Researcher: The target is the endoribonuclease VapD from Pseudomonadota: MFAIAFDLVVADTTKNHPKGVAQAYADIRNTLTRFGFEWRQGSLYTTDKDDLANLFAAIMALKALPWFPASVRDIRAFKIEHWSDFTTLVKN

The starting nanobody, numbered sequentially, is: QLQLVESGGGLVQAGGSMRLSCAASGSIIGYIMGWHRQAPGKQRELVAAIYDTNTFYDDSVKGRFTISRDNTKNTVYLQMNSLKVEDTAVYYCARAKVSEPEKRYWGQGTQVTVSS

Modeller: All structures and binding effects here are computed, not measured.

Researcher: What do I50F and Y51I do in CDR2? Binder Ile50 grazes target Phe56, while Tyr51 rests on target Phe56 and Met60.

Modeller: The modelled interaction gets much weaker, with no reliable pose. Losing the tyrosine ring or crowding its neighbor could be responsible.

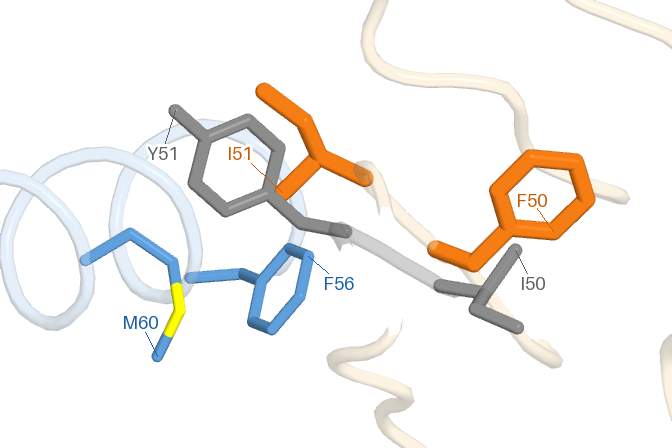
Y51I and I50F near target Phe56 and Met60, with old side chains gray, new ones orange and target residues blue. Throughout, dashed lines are the polar contacts of just the one model drawn; only those that persist from model to model count as bonds in the text.

Researcher: And N54D with R104K? In CDR2, Asn54 touches target Met60 and hydrogen-bonds to Lys63; in CDR3, Arg104 salt-bridges target Asp51.

Modeller: Predicted binding is far weaker, and the placement is uncertain. Both new charges look compatible with those partners, so charge alone seems insufficient.

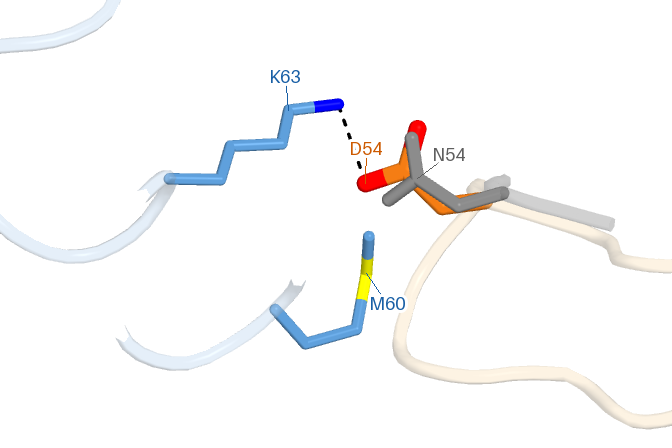
N54D beside target Met60 and Lys63.

Researcher: What about I32L, N54V, F56S and V98D? The old residues, spanning all three CDRs, touch target Phe56/Ala57, Met60/Lys63, Leu52/Phe56 and Met60/Ala61, respectively.

Modeller: The modelled strength is about the same, so the start remains the working design. The pose changes, perhaps offsetting lost contacts: Leu32 meets target Leu52, Ala53 and Phe56, Val54 reaches target Phe2 and Leu52, and Ser56 hydrogen-bonds to that leucine's backbone. Asp98 only skims target Met60.

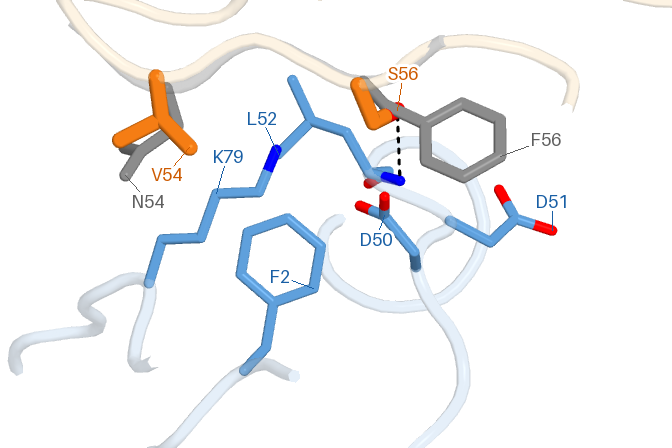
F56S and N54V near target Phe2, Asp50, Asp51 and Leu52, with the old binder overlaid on the new pose.

Researcher: How about A96I and V98L in CDR3? Ala96 has no lasting contact, and Val98 lies against target Met60 and Ala61.

Modeller: The modelled interaction gets much stronger, making this the working design. Ile96 brushes target Ala53, Leu98 rests on target Ala57, and binder Glu102 gains a salt bridge to target Lys49. The larger hydrophobic side chains may together seat the loop better.

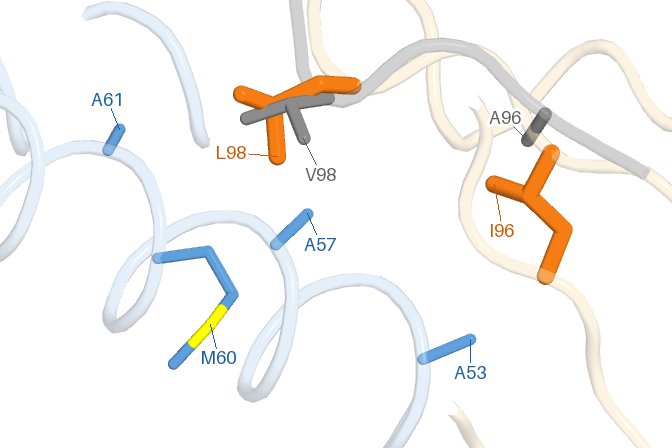
V98L and A96I with target Ala53, Ala57, Met60 and Ala61.

Researcher: What follows from I32L, Y51K, T55R and R104E? Binder Ile32, Tyr51 and, marginally, Thr55 touch target Phe56; Arg104 pairs with target Asp51.

Modeller: A far weaker modelled interaction, without a dependable pose. Charges beside a hydrophobic patch, and glutamate facing aspartate, are plausible causes.

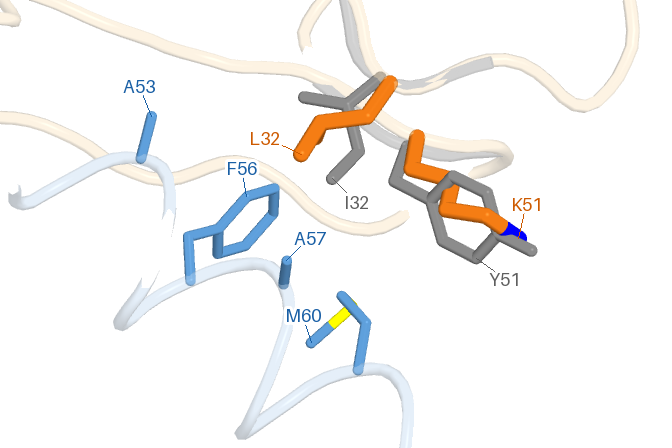
I32L and Y51K overlaid on the earlier pose, near target Phe56, Ala57 and Met60.

Researcher: And F56T with R104G? The binder's Phe56 contacts the target's Leu52 and Phe56, and Arg104 has its salt bridge.

Modeller: Predicted binding weakens sharply, and no clear pose emerges. Removing both hydrophobic bulk and a charge pair probably costs too much.

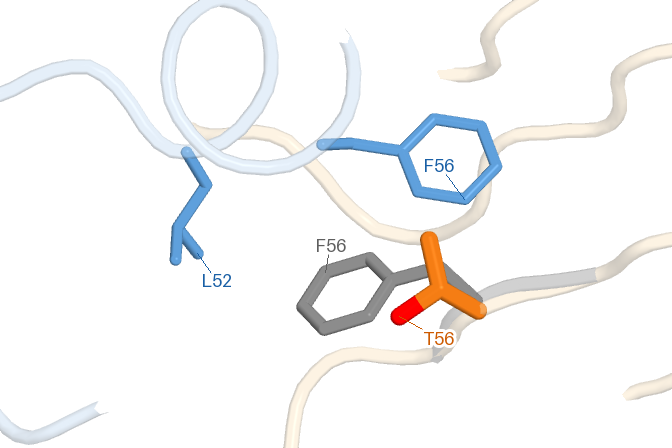
F56T overlaid on the earlier pose, beside target Leu52 and Phe56.

Researcher: What does I32V do alone? This CDR1 isoleucine sits against target Phe56 and Ala57.

Modeller: It strengthens the modelled interaction and joins the working design. Val32 keeps both partners, while Ile96 settles onto target Ala53 and Leu98 gains a backbone hydrogen bond to target Arg34. Binder Pro101 trades target Asn54 and Ala57 for Arg34. A smaller residue may give CDR3 room to adjust.

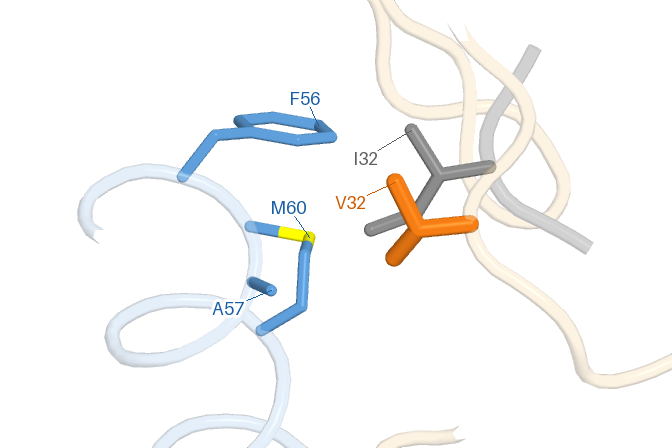
I32V with target Phe56, Ala57 and Met60.

Researcher: What of V32L, N54S, L98I and S99E? Val32 touches target Phe56/Ala57, and Asn54 target Met60/Lys63. Leu98 covers target Phe35, Ala57, Met60 and Ala61 and bonds to Arg34, which binder Ser99 grazes.

Modeller: This mutant's modelled interaction is much weaker. Leu32 and Glu99 keep the old contacts and Ser54 the hydrogen bond, but Ile98 retains only target Ala57 and Ala61. Bulk at 32 or branching near the backbone at 98 may displace CDR3.

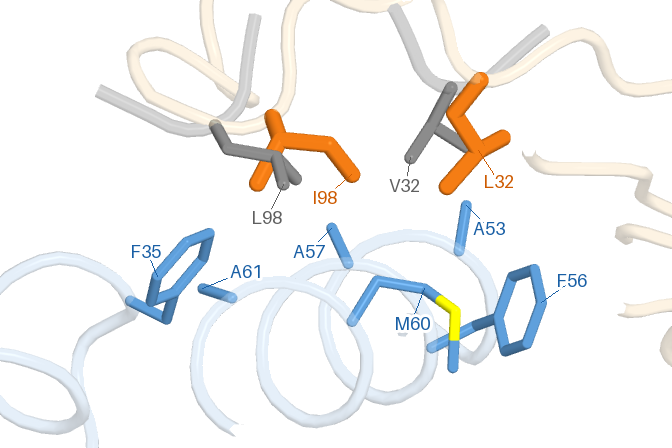
L98I and V32L near target Phe35, Phe56, Ala57 and Ala61.

Researcher: Suppose the changes are F56L, K97S, L98F and S99E. Binder Phe56 touches target Leu52/Phe56, and Lys97 has no regular partner. Leu98 spans target Phe35 and the Met60 helix, and Ser99 skims target Arg34.

Modeller: The modelled interaction gets stronger, and all four enter the working design. Leu56 keeps both partners; Ser97 and Glu99 brush target Phe35 and Arg34, respectively. Phe98 preserves the backbone bond and covers target Phe35, Met60, Ala61 and now Ala64. Its ring may fill that patch better, though no change is isolated.

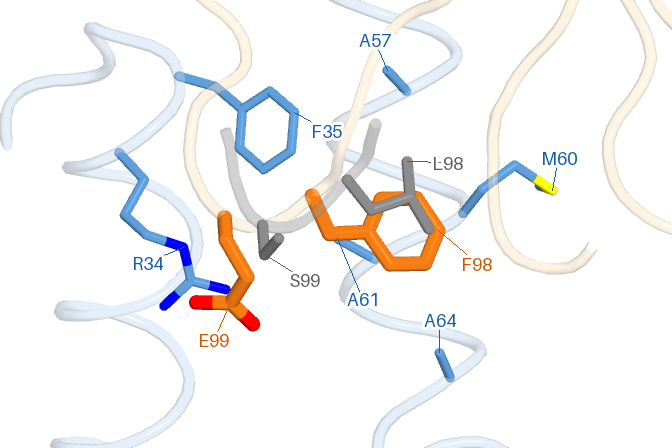
L98F and S99E with target Arg34, Phe35, Met60 and Ala64.

Researcher: What happens with V32I in this setting? Val32 still touches target Phe56 and Ala57.

Modeller: Predicted binding gets weaker. Ile32 has the same partners, but Phe98 loses target Ala64 and its bond to Arg34, moving onto Ala57. This suggests position 32 acts through CDR3's placement.

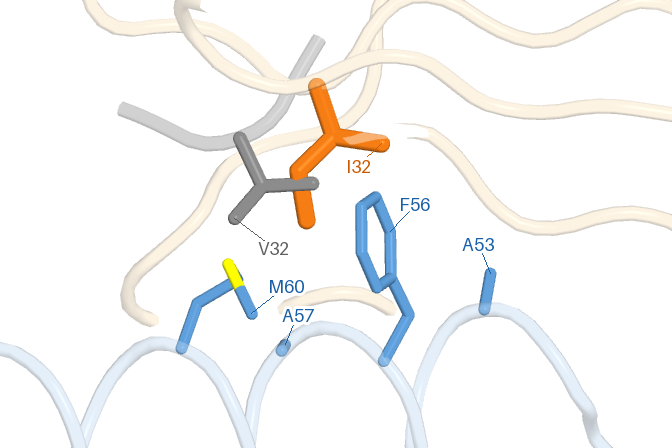
V32I near target Ala53, Phe56, Ala57 and Met60.

Researcher: And E99W with P101D in CDR3? Glu99 grazes target Arg34, while Pro101 leans on target Arg34 and Phe35.

Modeller: Together they greatly weaken the modelled interaction. Both new residues merely skim Arg34, and Ile96 and Phe98 lose target Ala53 and Ala64, respectively. Proline's packing and rigidity may support the loop.

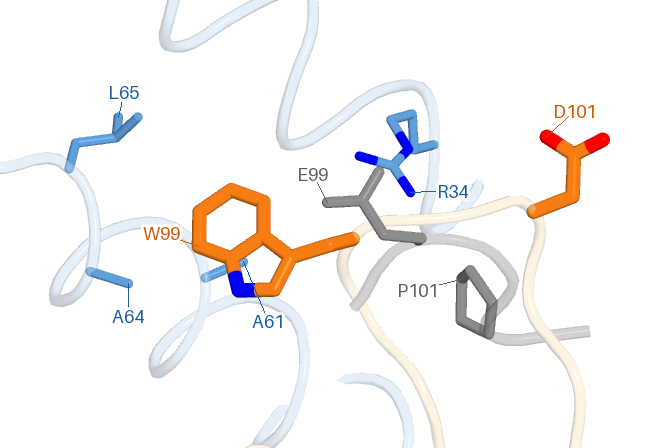
P101D and E99W near target Arg34, Ala61 and Ala64, with the old binder overlaid on the new pose.

Researcher: How do G30N, I96L, F98L and R104T fare? Gly30 in CDR1 has no stable contact. Ile96 touches target Ala53/Ala57, Phe98 the patch around target Met60, and Arg104 target Asp51.

Modeller: The modelled interaction is far weaker. Asn30 and Thr104 find no lasting partner, Leu96 loses target Ala53, and Leu98 misses target Phe35 and Ala64. Reduced packing and the missing salt bridge probably contribute.

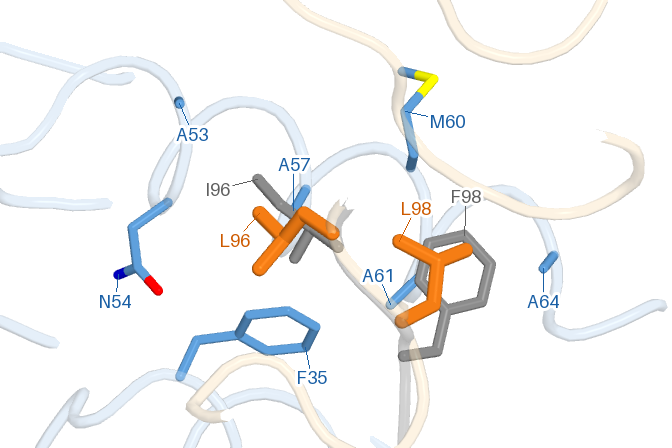
F98L and I96L with target Phe35, Ala53, Ala57 and Ala64.

Researcher: What about F98L with R104D, starting from that same patch and salt bridge?

Modeller: Again, predicted binding is much weaker. Leu98 keeps the backbone bond but covers only target Met60 and Ala61. Asp104 has no steady partner and may be repelled by target Asp51; the two effects cannot be separated.

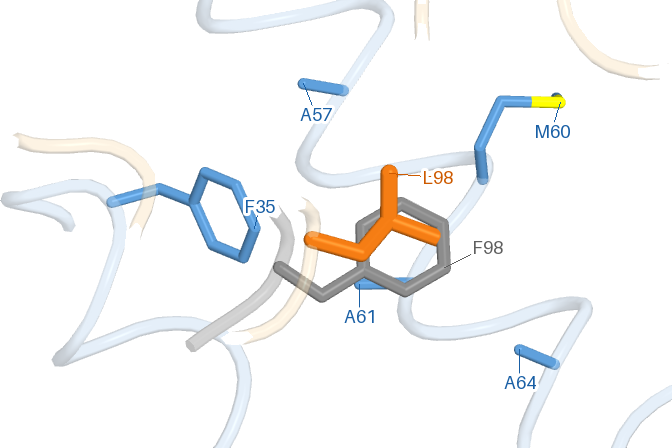
F98L near target Phe35, Met60, Ala61 and Ala64.

Researcher: And F98Y alone? The phenylalanine lies against target Phe35, Met60, Ala61 and Ala64.

Modeller: The modelled interaction weakens drastically, leaving no trustworthy pose. Tyrosine adds only a hydroxyl, which presumably lacks room or a hydrogen-bond partner in this nonpolar patch.

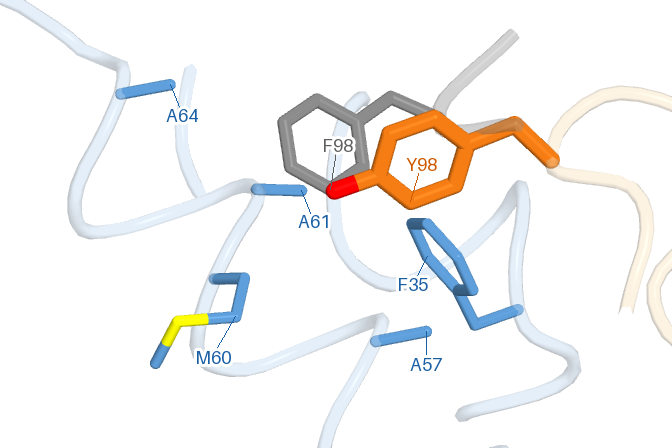
F98Y with target Phe35, Met60, Ala61 and Ala64.

Researcher: What do N54Q and L56I do? Asn54 touches target Met60 and bonds to Lys63; Leu56 touches target Leu52 and Phe56.

Modeller: Predicted strength is essentially unchanged, and the working design stays. Ile56 keeps both partners, while Gln54 retains only Met60, so the hydrogen bond appears dispensable.

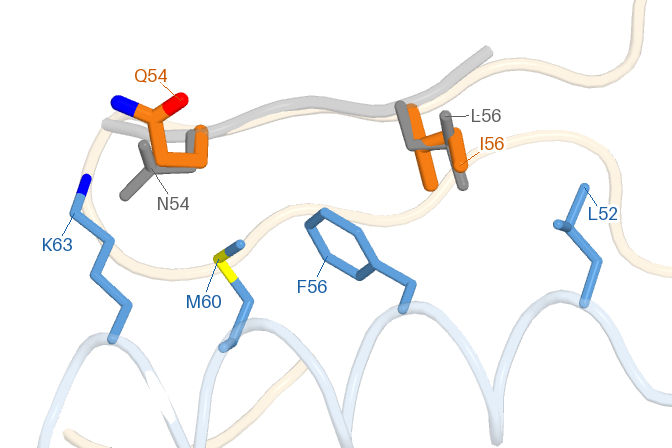
N54Q and L56I beside target Leu52, Phe56, Met60 and Lys63.

Researcher: How about Y51L, N54Q, S97G and E102D? The old residues meet target Phe56/Met60, Met60/Lys63, Phe35 (faintly) and Lys49, respectively.

Modeller: They give a much weaker modelled interaction with no settled pose. Since N54Q is tolerated alongside L56I, likelier causes are the lost ring, a more flexible CDR3 or the shorter acid.

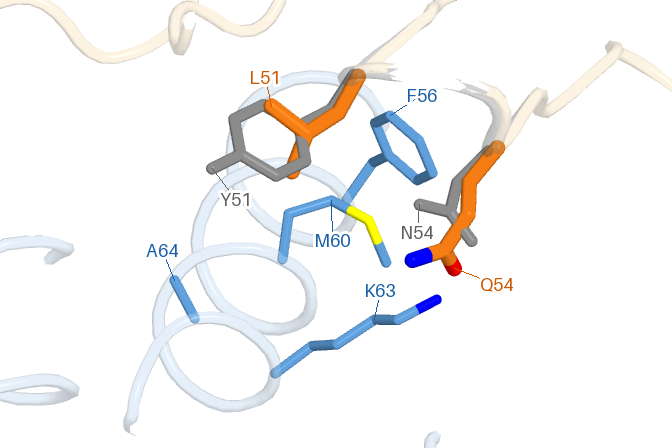
N54Q and Y51L overlaid on the earlier pose, near target Phe56, Met60 and Lys63.

Researcher: And L56G with S97R? Leu56 rests on target Leu52 and Phe56, and Ser97 brushes target Phe35.

Modeller: The modelled interaction gets far weaker. In an altered pose, Gly56 only grazes target Ala53 and Ala57, and Arg97 has no consistent contact. Glycine probably removes useful hydrophobic support, though arginine may contribute.

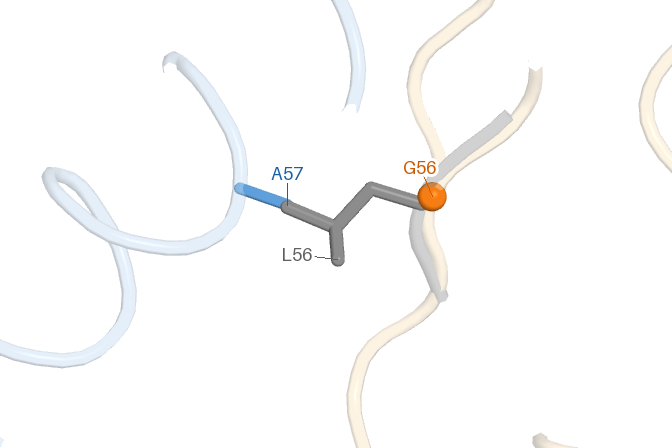
L56G near target Ala57, with the old binder overlaid on the new pose.

Researcher: Which design ranks highest overall?

Modeller: The working design carrying I32V, F56L, A96I, K97S, V98F and S99E. Its predicted interface is confident, and its modelled interaction is much stronger than the start's: QLQLVESGGGLVQAGGSMRLSCAASGSIIGYVMGWHRQAPGKQRELVAAIYDTNTLYDDSVKGRFTISRDNTKNTVYLQMNSLKVEDTAVYYCARISFEEPEKRYWGQGTQVTVSS

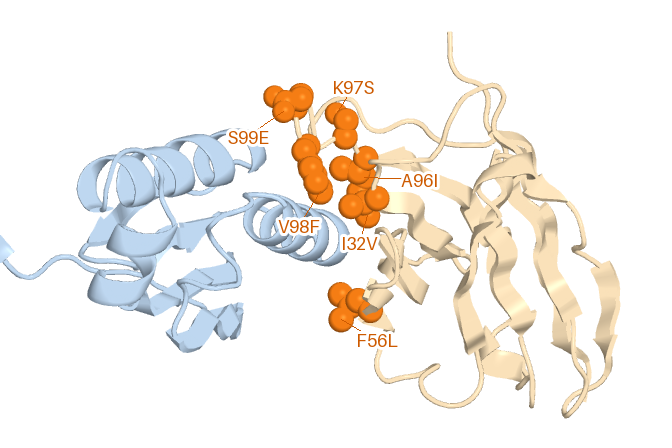
The final complex, with target pale blue, binder pale orange and side chains differing from the start as orange spheres.

Researcher: What does this target want from a binder?

Modeller: The predictions favor closely fitted hydrophobic side chains over its helices. That means binder Phe98 against target Phe35, Met60, Ala61 and Ala64, Ile96 on target Ala53 and Ala57, and Tyr51 and a hydrophobic residue at 56 around target Phe56. At binder position 32, valine beats the larger isoleucine.

They also favor keeping binder Pro101 and the salt bridges from Glu102 to target Lys49 and Arg104 to target Asp51, although that evidence comes from combined changes. Binder position 54 seems more forgiving. They disfavor tyrosine at 98 and, less certainly, losing the ring at 51, the side chain at 56 or the arginine at 104.